The starting design is a 70-residue minibinder with four helices, and it has no reliably predicted position on its target, the ferredoxin-type protein NapG from Haemophilus influenzae. All structures and binding outcomes described here are computed from models of the complex, and none is measured.

Target sequence: REGVPLRPPFALQDAKAFSAACIRCGQCVQACPYDMLHLASLLSPVEAGTPYFIARDKPCEMCPDIPCAKACPSGALDRQATDINESRMGLSVLLDHETCLNYQGLRCDVCYRVCPLIDKAITLETQHNPRSDKHALFIPTVHSDACTGCGKCEQACVLEEAAIKILPMDLAKGMLGKHYRLGWEEKAKAGHSLAPKDMISLPTRTPEGTTVIPEPAEPVLAPILGSGK

Starting binder sequence: LRRLLRIFRFLIRKNKDYNKRKAEYFYRIYKRLKGFGDFPIYERNVEKYYKRGDYKRTNYVIYIYALNLQ

A model of the two together, with the target as the first chain:
């Protein structure tokens, strides 16, 4: 399997603690109704039998009942977890600005649209479009304090090599430095927002006064999934 | 086109229901739209993803194709 292996929802955050606690029983893999979890092979960079997923292949569907964690007998996944939105499987990072269609002056909002925490974990931020006078660039910006790392954005990216990817939390912090929001740590220390109330957020520039407006609730057209249309 | 984009956005947001039937619907619409935009990378990716059974990305690329026709 290609891609960065991610641990299941509510896995122990410390990699050594997770490896020590996991008994490699496969109960979480069997419990996943979407078959997105796999057991590592002997050739894997993690110990054989360790559960993982590849966001580009199949992301976590953010099940409210968290069946994978509930099935874990050893505490490697937190059985007591009740809110899937508190899961931290990794952090979404826009790694390749050069290939992202938005930076090429085309319209794309797929990663934003598929996010289960739309407008909380991901927003579209307007920038001047040097290639067009008619529309702004809409830059997807991930908010680290809300992103669960589910991988829907990476799977959805329409490029052959995804421009947005989920990294394990420790790797994401180490690779990004000043290039993504570190807001969960700094907001916790300050107890409030650190950005000027009408200015850009660190480290992503947000044009003042620009807001991505979610589309209205969509009508459900019964014949969309039926025959004849 | 505006209603079609609204439908696509809704179906994409509810993507836990993605299946072959949704992709067949999206692809049928795409065939009527093909050629109106100068987006060869999108057209190549639609055919590639659809043929290999990657129905989620098929739906996403078709949506983006329609979005850029506005």
């Amino acid at each position: 399997r290609e891609g960065v292996p991610l641990r299941p929802p509510f896995a122990l955050q410390d990699a050594k603690a997770f490896s020590a606690a996991c008994i490699r029983c496969g109960q979480c893999v069997q419990a996943c109704p979407y078959d997105m979890l796999h057991l590592a092979s002997l050739l894997s960079p993690v110990e054989a039998g360790t559960p993982y997923f590849i966001a580009r292949d199949k992301p976590c569907e953010m099940c409210p009942d968290i069946p994978c964690a509930k099935a874990c007998p050893s505490g490697a996944l937190d059985r007591q977890a009740t809110d899937i939105n508190e899961s931290r499987m990794g952090l979404s990072v826009l790694l390749d600005h050069e290939t992202c269609l938005n930076y090429q002056g085309l319209r794309c909002d797929v990663c934003y649209r598929v996010c289960p925490l739309i407008d909380k974990a991901i927003t579209l931020e307007t920038q001047h479009n040097p290639r067009s006078d008619k529309h702004a660039l809409f830059i997807p910006t991930v908010h680290s304090d809300a992103c669960t790392g589910c991988g829907k954005c990476e799977q959805a990216c329409v490029l052959e090599e995804a421009a947005i990817k989920i990294l394990p939390m420790d790797l994401a912090k180490g690779m990004l430095g000043k290039h993504y929001r570190l807001g969960w740590e700094e907001k916790a220390k300050a107890g409030h927002s650190l950005a000027p109330k009408d200015m850009i957020s660190l480290p992503t520039r947000t044009p003042e006064g620009t807001t991505v407006i979610p589309e209205p609730a969509e009508p459900v057209l019964a014949p969309i999934l039926g025959s004849g249309k | 086109l505006r209603r079609l984009l609204r439908i696509f956005r809704f179906l994409i947001r509810k993507n836990k229901d993605y299946n072959k039937r949704k992709a067949e619907y999206f692809y049928r619409i795409y065939k009527r739209l093909k050629g109106f935009g100068d987006f060869p990378i999108y057209e190549r990716n639609v055919e590639k993803y659809y043929k290999r059974g990657d129905y989620k990305r098929t739906n996403y690329v078709i949506y983006i194709y329609a979005l850029n026709l506005q």

## Step 1: Y25F/Y60E

Y25F/Y60E is predicted to weaken binding relative to the starting design. The binder loses a hydroxyl at position 25 in helix 2 and trades an aromatic ring for a carboxylate at position 60 in helix 4. Neither design docks convincingly, so contacts cannot explain the difference. The starting design remains the current lead.

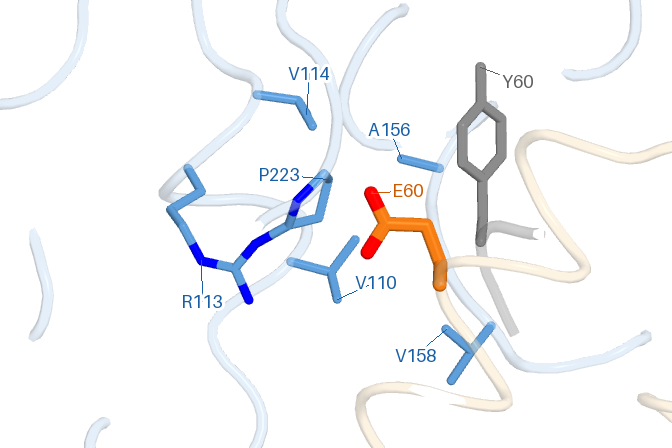
Y60E near target Val110, Arg113, Val114, Ala156 and Val158, with the old binder laid onto the new pose, the old side chain gray, the new one orange and target residues blue. Here and below, any dashes link polar atoms that lie close in one sampled model; the text goes by what most predictions agree on, which may be fewer bonds.

## Step 2: I7W/Y25M

With I7W/Y25M, predicted affinity is essentially unchanged. A bulky indole enters helix 1, and a flexible methionine replaces a ring in helix 2. The binder's placement stays uncertain, and neither substitution is kept.

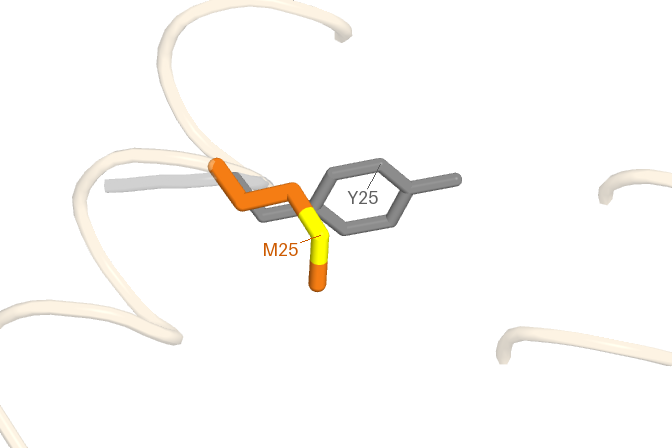
Y25M, with the old binder overlaid on the new pose and no target residue near enough to draw.

## Step 3: F10Y/Y60Q

The F10Y/Y60Q variant is predicted to bind more weakly. It adds a hydroxyl to the ring at position 10 in helix 1 and puts a polar amide at position 60. Both variants lacking binder Tyr60 have now fared poorly, which may mean that its ring matters, but each carries a second substitution and neither has a dependable pose. The current lead is unchanged.

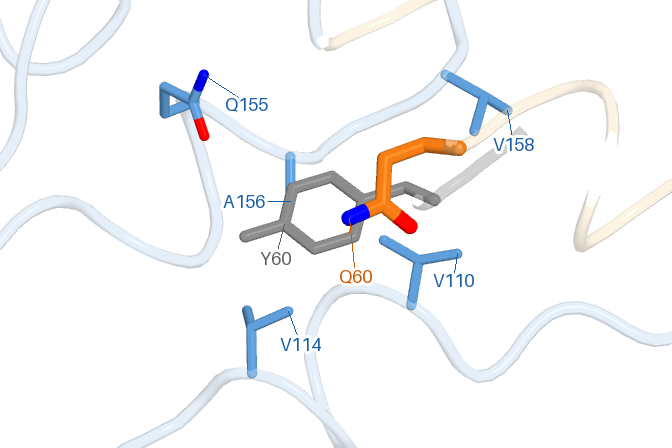
Y60Q beside target Val110, Val114, Gln155, Ala156 and Val158.

## Step 4: V61Y

V61Y is predicted to strengthen binding. The previously unsettled binder now takes a defined pose, in which Tyr61 of helix 4 lies against target Val158 and hydrogen-bonds to its backbone. Tyrosine reaches farther than valine and offers both a nonpolar face and a hydroxyl, which plausibly suits a target loop with a hydrophobic side chain and accessible backbone. The gain belongs to this substitution alone, and the variant becomes the current lead.

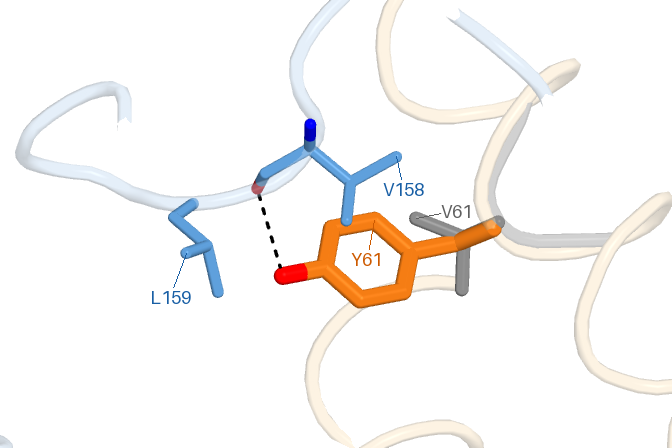
V61Y next to target Val158 and Leu159, with the old binder superposed on the new pose.

## Step 5: K22V

K22V leaves the modelled interface about as good as before. Binder Lys22, in helix 2, has no consistent partner, whereas valine touches target Ile224. Binder Arg2 and Arg3 gain salt bridges to target Glu208 and Glu215, respectively, and binder Ile7 meets target Val220. However, binder Tyr49 loses its hydrogen bond to target Glu160, and binder Tyr60 leaves target Val158. The gains and losses may cancel, and the substitution is not carried forward.

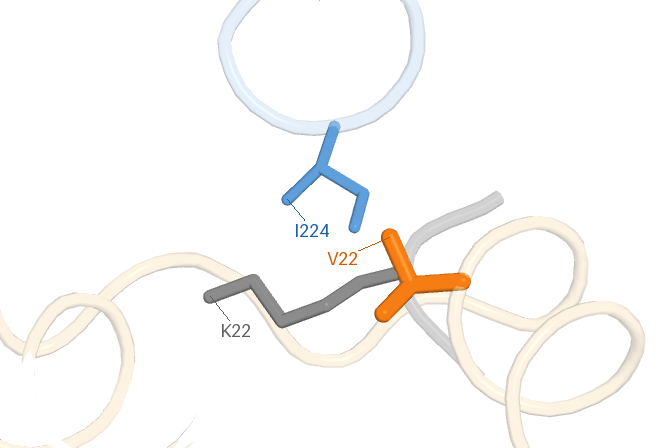
K22V alongside target Ile224.

## Step 6: L1R/R21W

Predicted affinity is far lower with L1R/R21W. In the current lead, the binder's N-terminal Leu1 rests on target Ile213, while Arg21 in helix 2 makes no lasting contact. The variant can no longer be placed reliably. Replacing a hydrophobic contact with a charge may be responsible, but an effect of the bulky tryptophan cannot be excluded. Both substitutions are dropped.

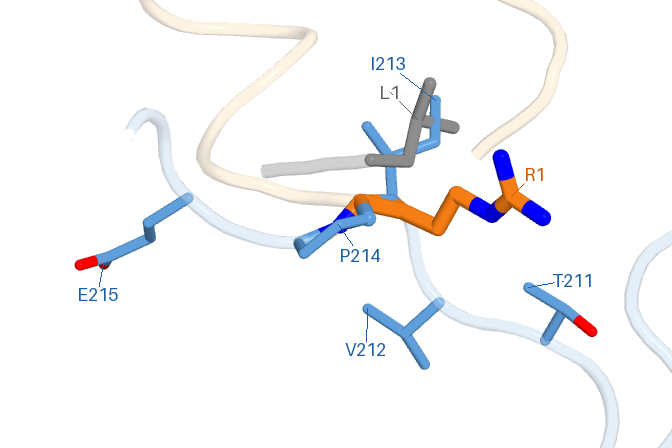
L1R near the target stretch from Thr211 to Glu215, with the old binder laid onto the new pose.

## Step 7: L1Q/Y60E

L1Q/Y60E is predicted to weaken binding greatly. Beforehand, binder Leu1 contacts target Ile213, and binder Tyr60 covers target Val110, Ala156 and Val158; afterwards, no trustworthy pose remains. Glutamate is costly to bury against nonpolar side chains, making it a likely cause, although the simultaneous loss of Leu1 prevents a firm assignment. The current lead stands.

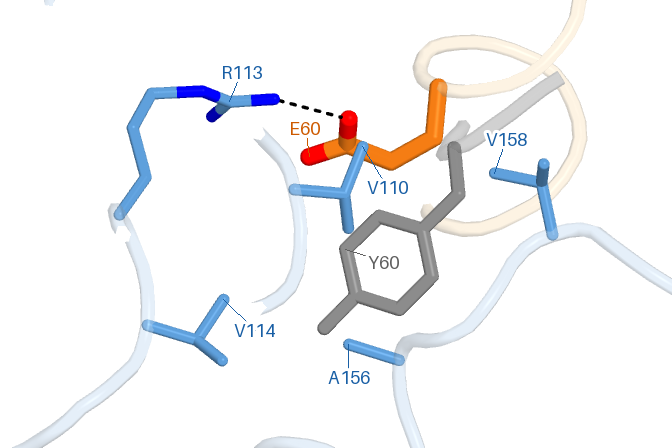
Y60E among target Val110, Arg113, Val114, Ala156 and Val158.

## Step 8: R21Y/K56R

The modelled interface improves with R21Y/K56R. Binder position 21 has no regular target contact in either form. In helix 4, the new arginine does what the lysine does: it lies against target Gln155, hydrogen-bonds to that residue's backbone and sits near the like charge of the target's own Arg56.

These local contacts do not explain the gain, but the pose shifts. Binder Arg57 gains a hydrogen bond to the backbone of target Val158 as binder Tyr61 loses one, and binder Ile64 settles onto target Val110. The benefit may come from this reseating of helix 4. Both substitutions enter the current lead, with their separate contributions unresolved.

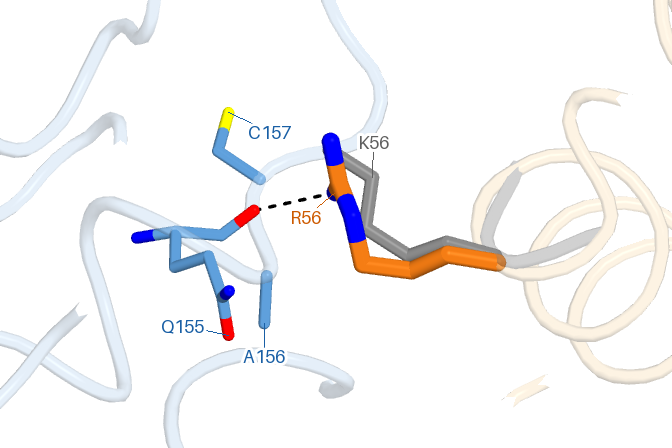
K56R beside target Gln155, Ala156 and Cys157, with the old binder overlaid on the new pose.

## Step 9: K16H/Y42M

A binder carrying K16H/Y42M is predicted to bind more tightly. Its loop residue Lys16 forms a salt bridge with target Glu61, whereas histidine only grazes target Glu61 and Lys152. In helix 3, Tyr42 contacts target Leu101 and Leu106, and methionine retains just Leu106.

Both sites thus give up contacts, yet the binder moves and its Tyr60 now also reaches target Val114. A slimmer side chain at position 42 might let the binder seat better, although the histidine could equally contribute. The pair is carried forward.

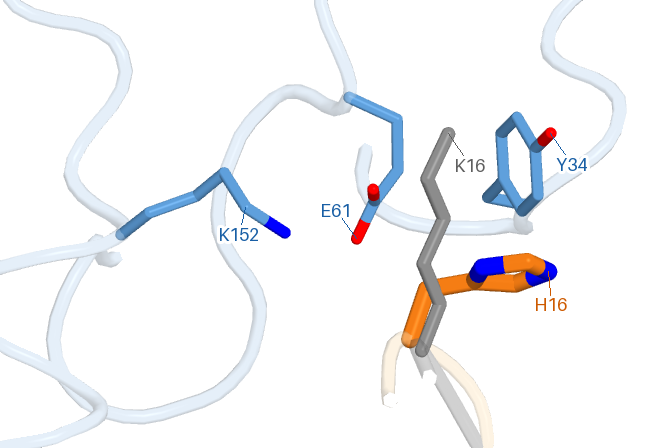
K16H near target Tyr34, Glu61 and Lys152, with the old binder superposed on the new pose.

## Step 10: R57K/N68Y

With R57K/N68Y, the modelled interface deteriorates sharply. In the current lead, binder Arg57 lies against target Val158 and hydrogen-bonds to the backbone of Val158 and Leu159. Farther along helix 4, Asn68 fits against target Leu106 and Arg107 and bonds to the Arg107 backbone. The variant has no well-defined pose.

Lysine keeps the charge but lacks arginine's spread of hydrogen-bond donors, and tyrosine may be too large for the asparagine's site. Either change could unseat the helix, and neither is kept.

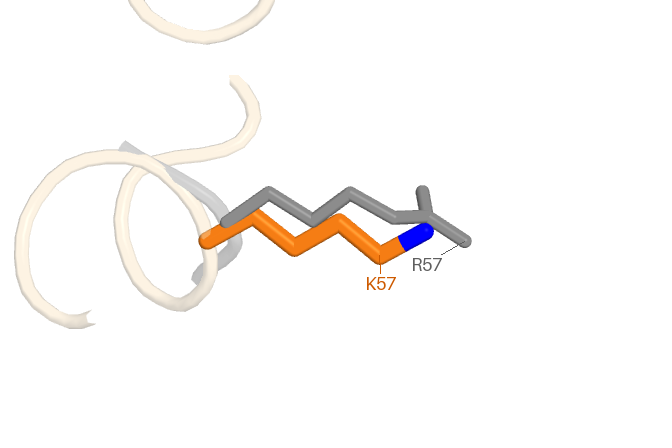
R57K, with the old binder laid onto the new pose and no target residue within drawing distance.

## Step 11: R56K/Y60E

The R56K/Y60E variant is predicted to bind much more weakly. At binder position 56, lysine hydrogen-bonds to target Gln155 in place of arginine's packing and backbone bond. Binder Tyr60 spans target Val110, Val114, Ala156 and Val158, whereas glutamate keeps only Val110 and adds a salt bridge to target Arg113.

As the pose shifts, binder Arg9 moves away from the like-charged target Arg113, and binder Arg13 loses its bond to that residue's backbone. Binder Asp38 meets target Arg205, and binder Tyr49 bonds to the target backbone at Val158 and Glu160. Since earlier leads dock with Lys56, Y60E is the likelier main cause, suggesting that a salt bridge cannot replace the ring's hydrophobic coverage. The current lead is retained.

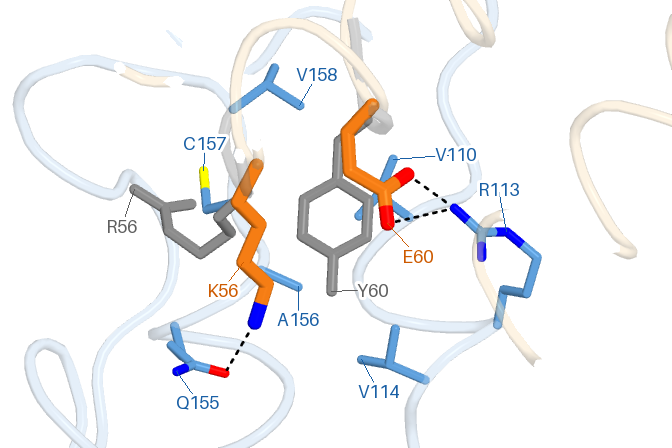
Y60E and R56K with target Val110, Arg113, Val114 and the stretch from Gln155 to Val158.

## Step 12: D38L/L67W

D38L/L67W lowers predicted affinity. Binder Asp38, in a loop, only brushes target Arg205, and leucine there finds no stable partner. In helix 4, Leu67 contacts target Arg107 and hydrogen-bonds to it through the binder backbone. Tryptophan loses that bond while spreading over target Arg107, Cys108, Asp109 and Phe138.

In the altered pose, binder Asn15 reaches target Glu61 and Lys152, and binder Tyr49 switches its hydrogen bond from target Glu160 to the Val158 backbone. Binder Arg57 loses its bonds to the backbone of target Val158 and Leu159. The larger ring may win local contact at the expense of anchoring farther along the helix. The pair is set aside.

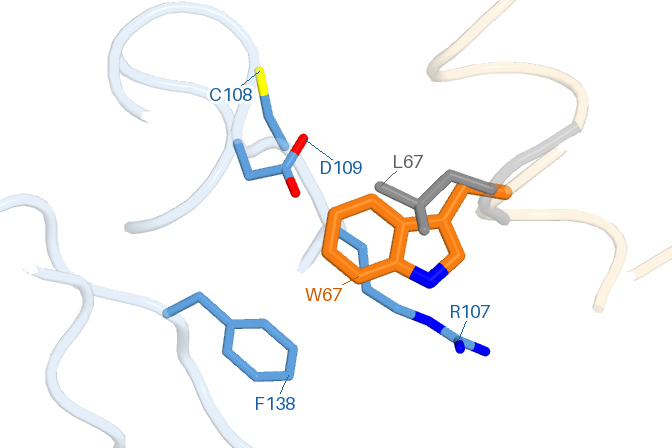
L67W against target Arg107, Cys108, Asp109 and Phe138.

## Step 13: D38E/N68V

D38E/N68V is predicted to weaken binding severely. Binder Asp38 has only a marginal contact with target Arg205, while binder Asn68 sits against target Leu106 and Arg107 and bonds to the latter's backbone. After substitution, the binder's placement becomes uncertain. D38E is conservative, and a valine side chain cannot hydrogen-bond, so the loss of Asn68 is the more plausible cause. This agrees with step 10, though neither step isolates it. The current lead stays.

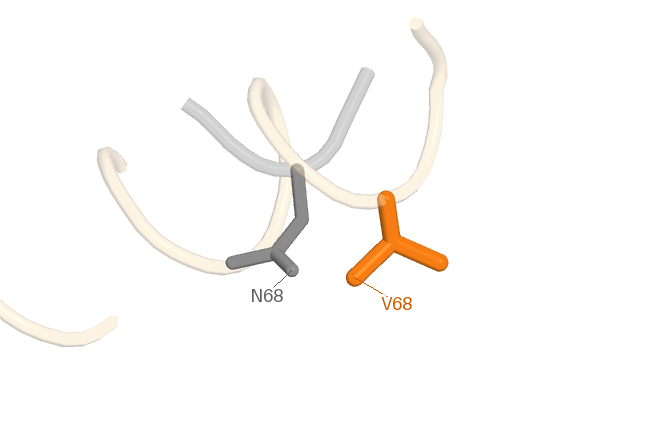
N68V, with the old binder overlaid on the new pose and no target residue close enough to show.

## Step 14: F36Y/M42L

Predicted affinity is higher with F36Y/M42L. Binder loop position 36 has no persistent target contact with either ring, and leucine at position 42 touches target Leu106 as methionine does. A change of pose brings binder Ile12 onto target Val114, which binder Tyr60 releases. The less flexible leucine may suit the Leu106 contact, but the contacts offer no clear explanation and do not separate the two substitutions. Both join the current lead.

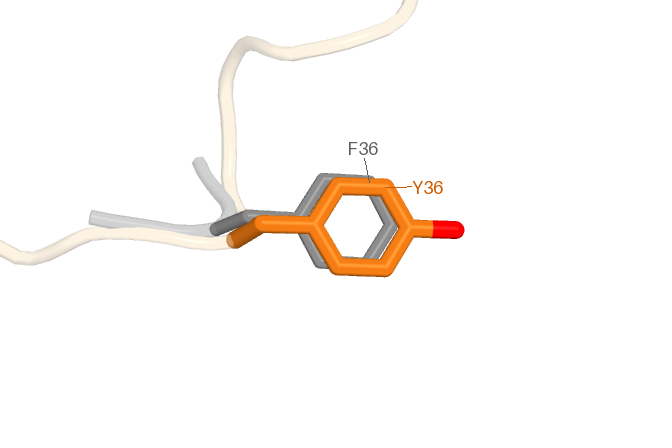
F36Y, with the old binder superposed on the new pose and no target residue near enough to draw.

## Step 15: I7R/L11I

The modelled interface deteriorates with I7R/L11I. In helix 1, position 7 has no consistent target partner before or after, and isoleucine at position 11 loses leucine's faint contact with target Leu225. The pose changes: binder Ile12 leaves target Val114, and binder Arg9 approaches the like charge of target Arg107, although binder Asp38 gains packing and a hydrogen bond with target Thr204. Extra charge or altered branching may disturb this already arginine-rich helix. Neither substitution is kept.

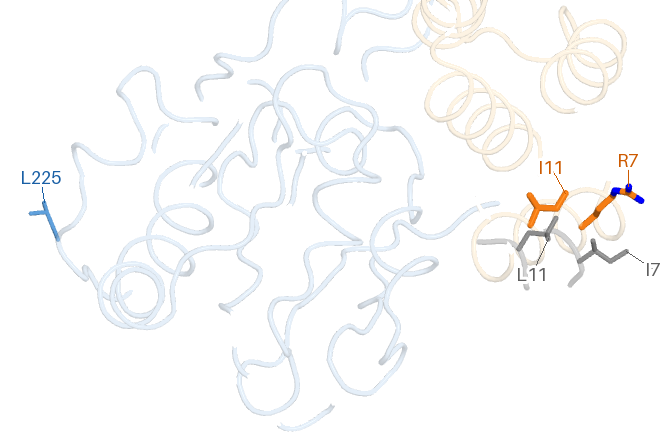
L11I and I7R, shown with target Leu225.

## The resulting design and what NapG favors

The best design overall is the lead from step 14, which differs from the start by K16H/R21Y/F36Y/Y42L/K56R/V61Y. It has a confidently modelled interface and is predicted to bind far more tightly than the starting design.

Final binder sequence: LRRLLRIFRFLIRKNHDYNKYKAEYFYRIYKRLKGYGDFPILERNVEKYYKRGDYRRTNYYIYIYALNLQ

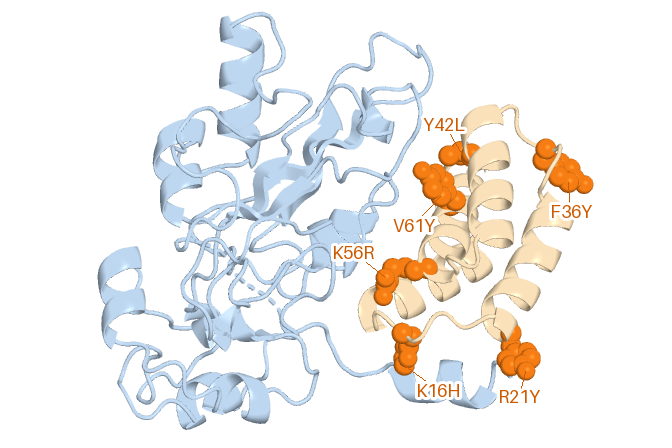
The whole final complex, with the target pale blue, the binder pale orange and the side chains that differ from the start as orange spheres.

The predictions favor an interface built around binder helix 4, with aromatic and aliphatic side chains at its center. Binder Tyr60, Tyr61 and Ile64 together cover a nonpolar target surface formed by Leu101, Cys108, Val110, Ala156 and Val158. Binder Tyr63 adds packing and a hydrogen bond to target Asp109. Among the retained substitutions, only tyrosine at position 61 has a predicted benefit shown in isolation.

On either side of this center, the models favor side chains that hydrogen-bond to the target backbone: arginine at binder position 57 for target Val158 and Leu159, and a compact asparagine at position 68 for target Arg107. Next to them, binder Arg56 rests on target Gln155 and binder Leu67 on target Arg107.

The supporting contacts are less directly tested. Hydrophobic binder Phe39 and Leu42 meet target Leu106, while binder Lys48, Tyr49 and Arg52 engage target Glu160 through salt bridges and a hydrogen bond. Binder Ile12 lies on target Arg113 and Val114, and binder Arg13 bonds to the neighboring target backbone. Binder Phe10 and His16 contact target Leu225.

The predictions disfavor variants with glutamate or glutamine at binder position 60, replacements for Asn68, lysine at 57, tryptophan at 67, polar residues at 1, or the I7R/L11I pair, although all of this evidence comes from double substitutions. An added salt bridge or a larger side chain does not by itself raise predicted affinity. The favored designs keep the target's hydrophobic patch covered and the backbone hydrogen bonds on both sides of it intact.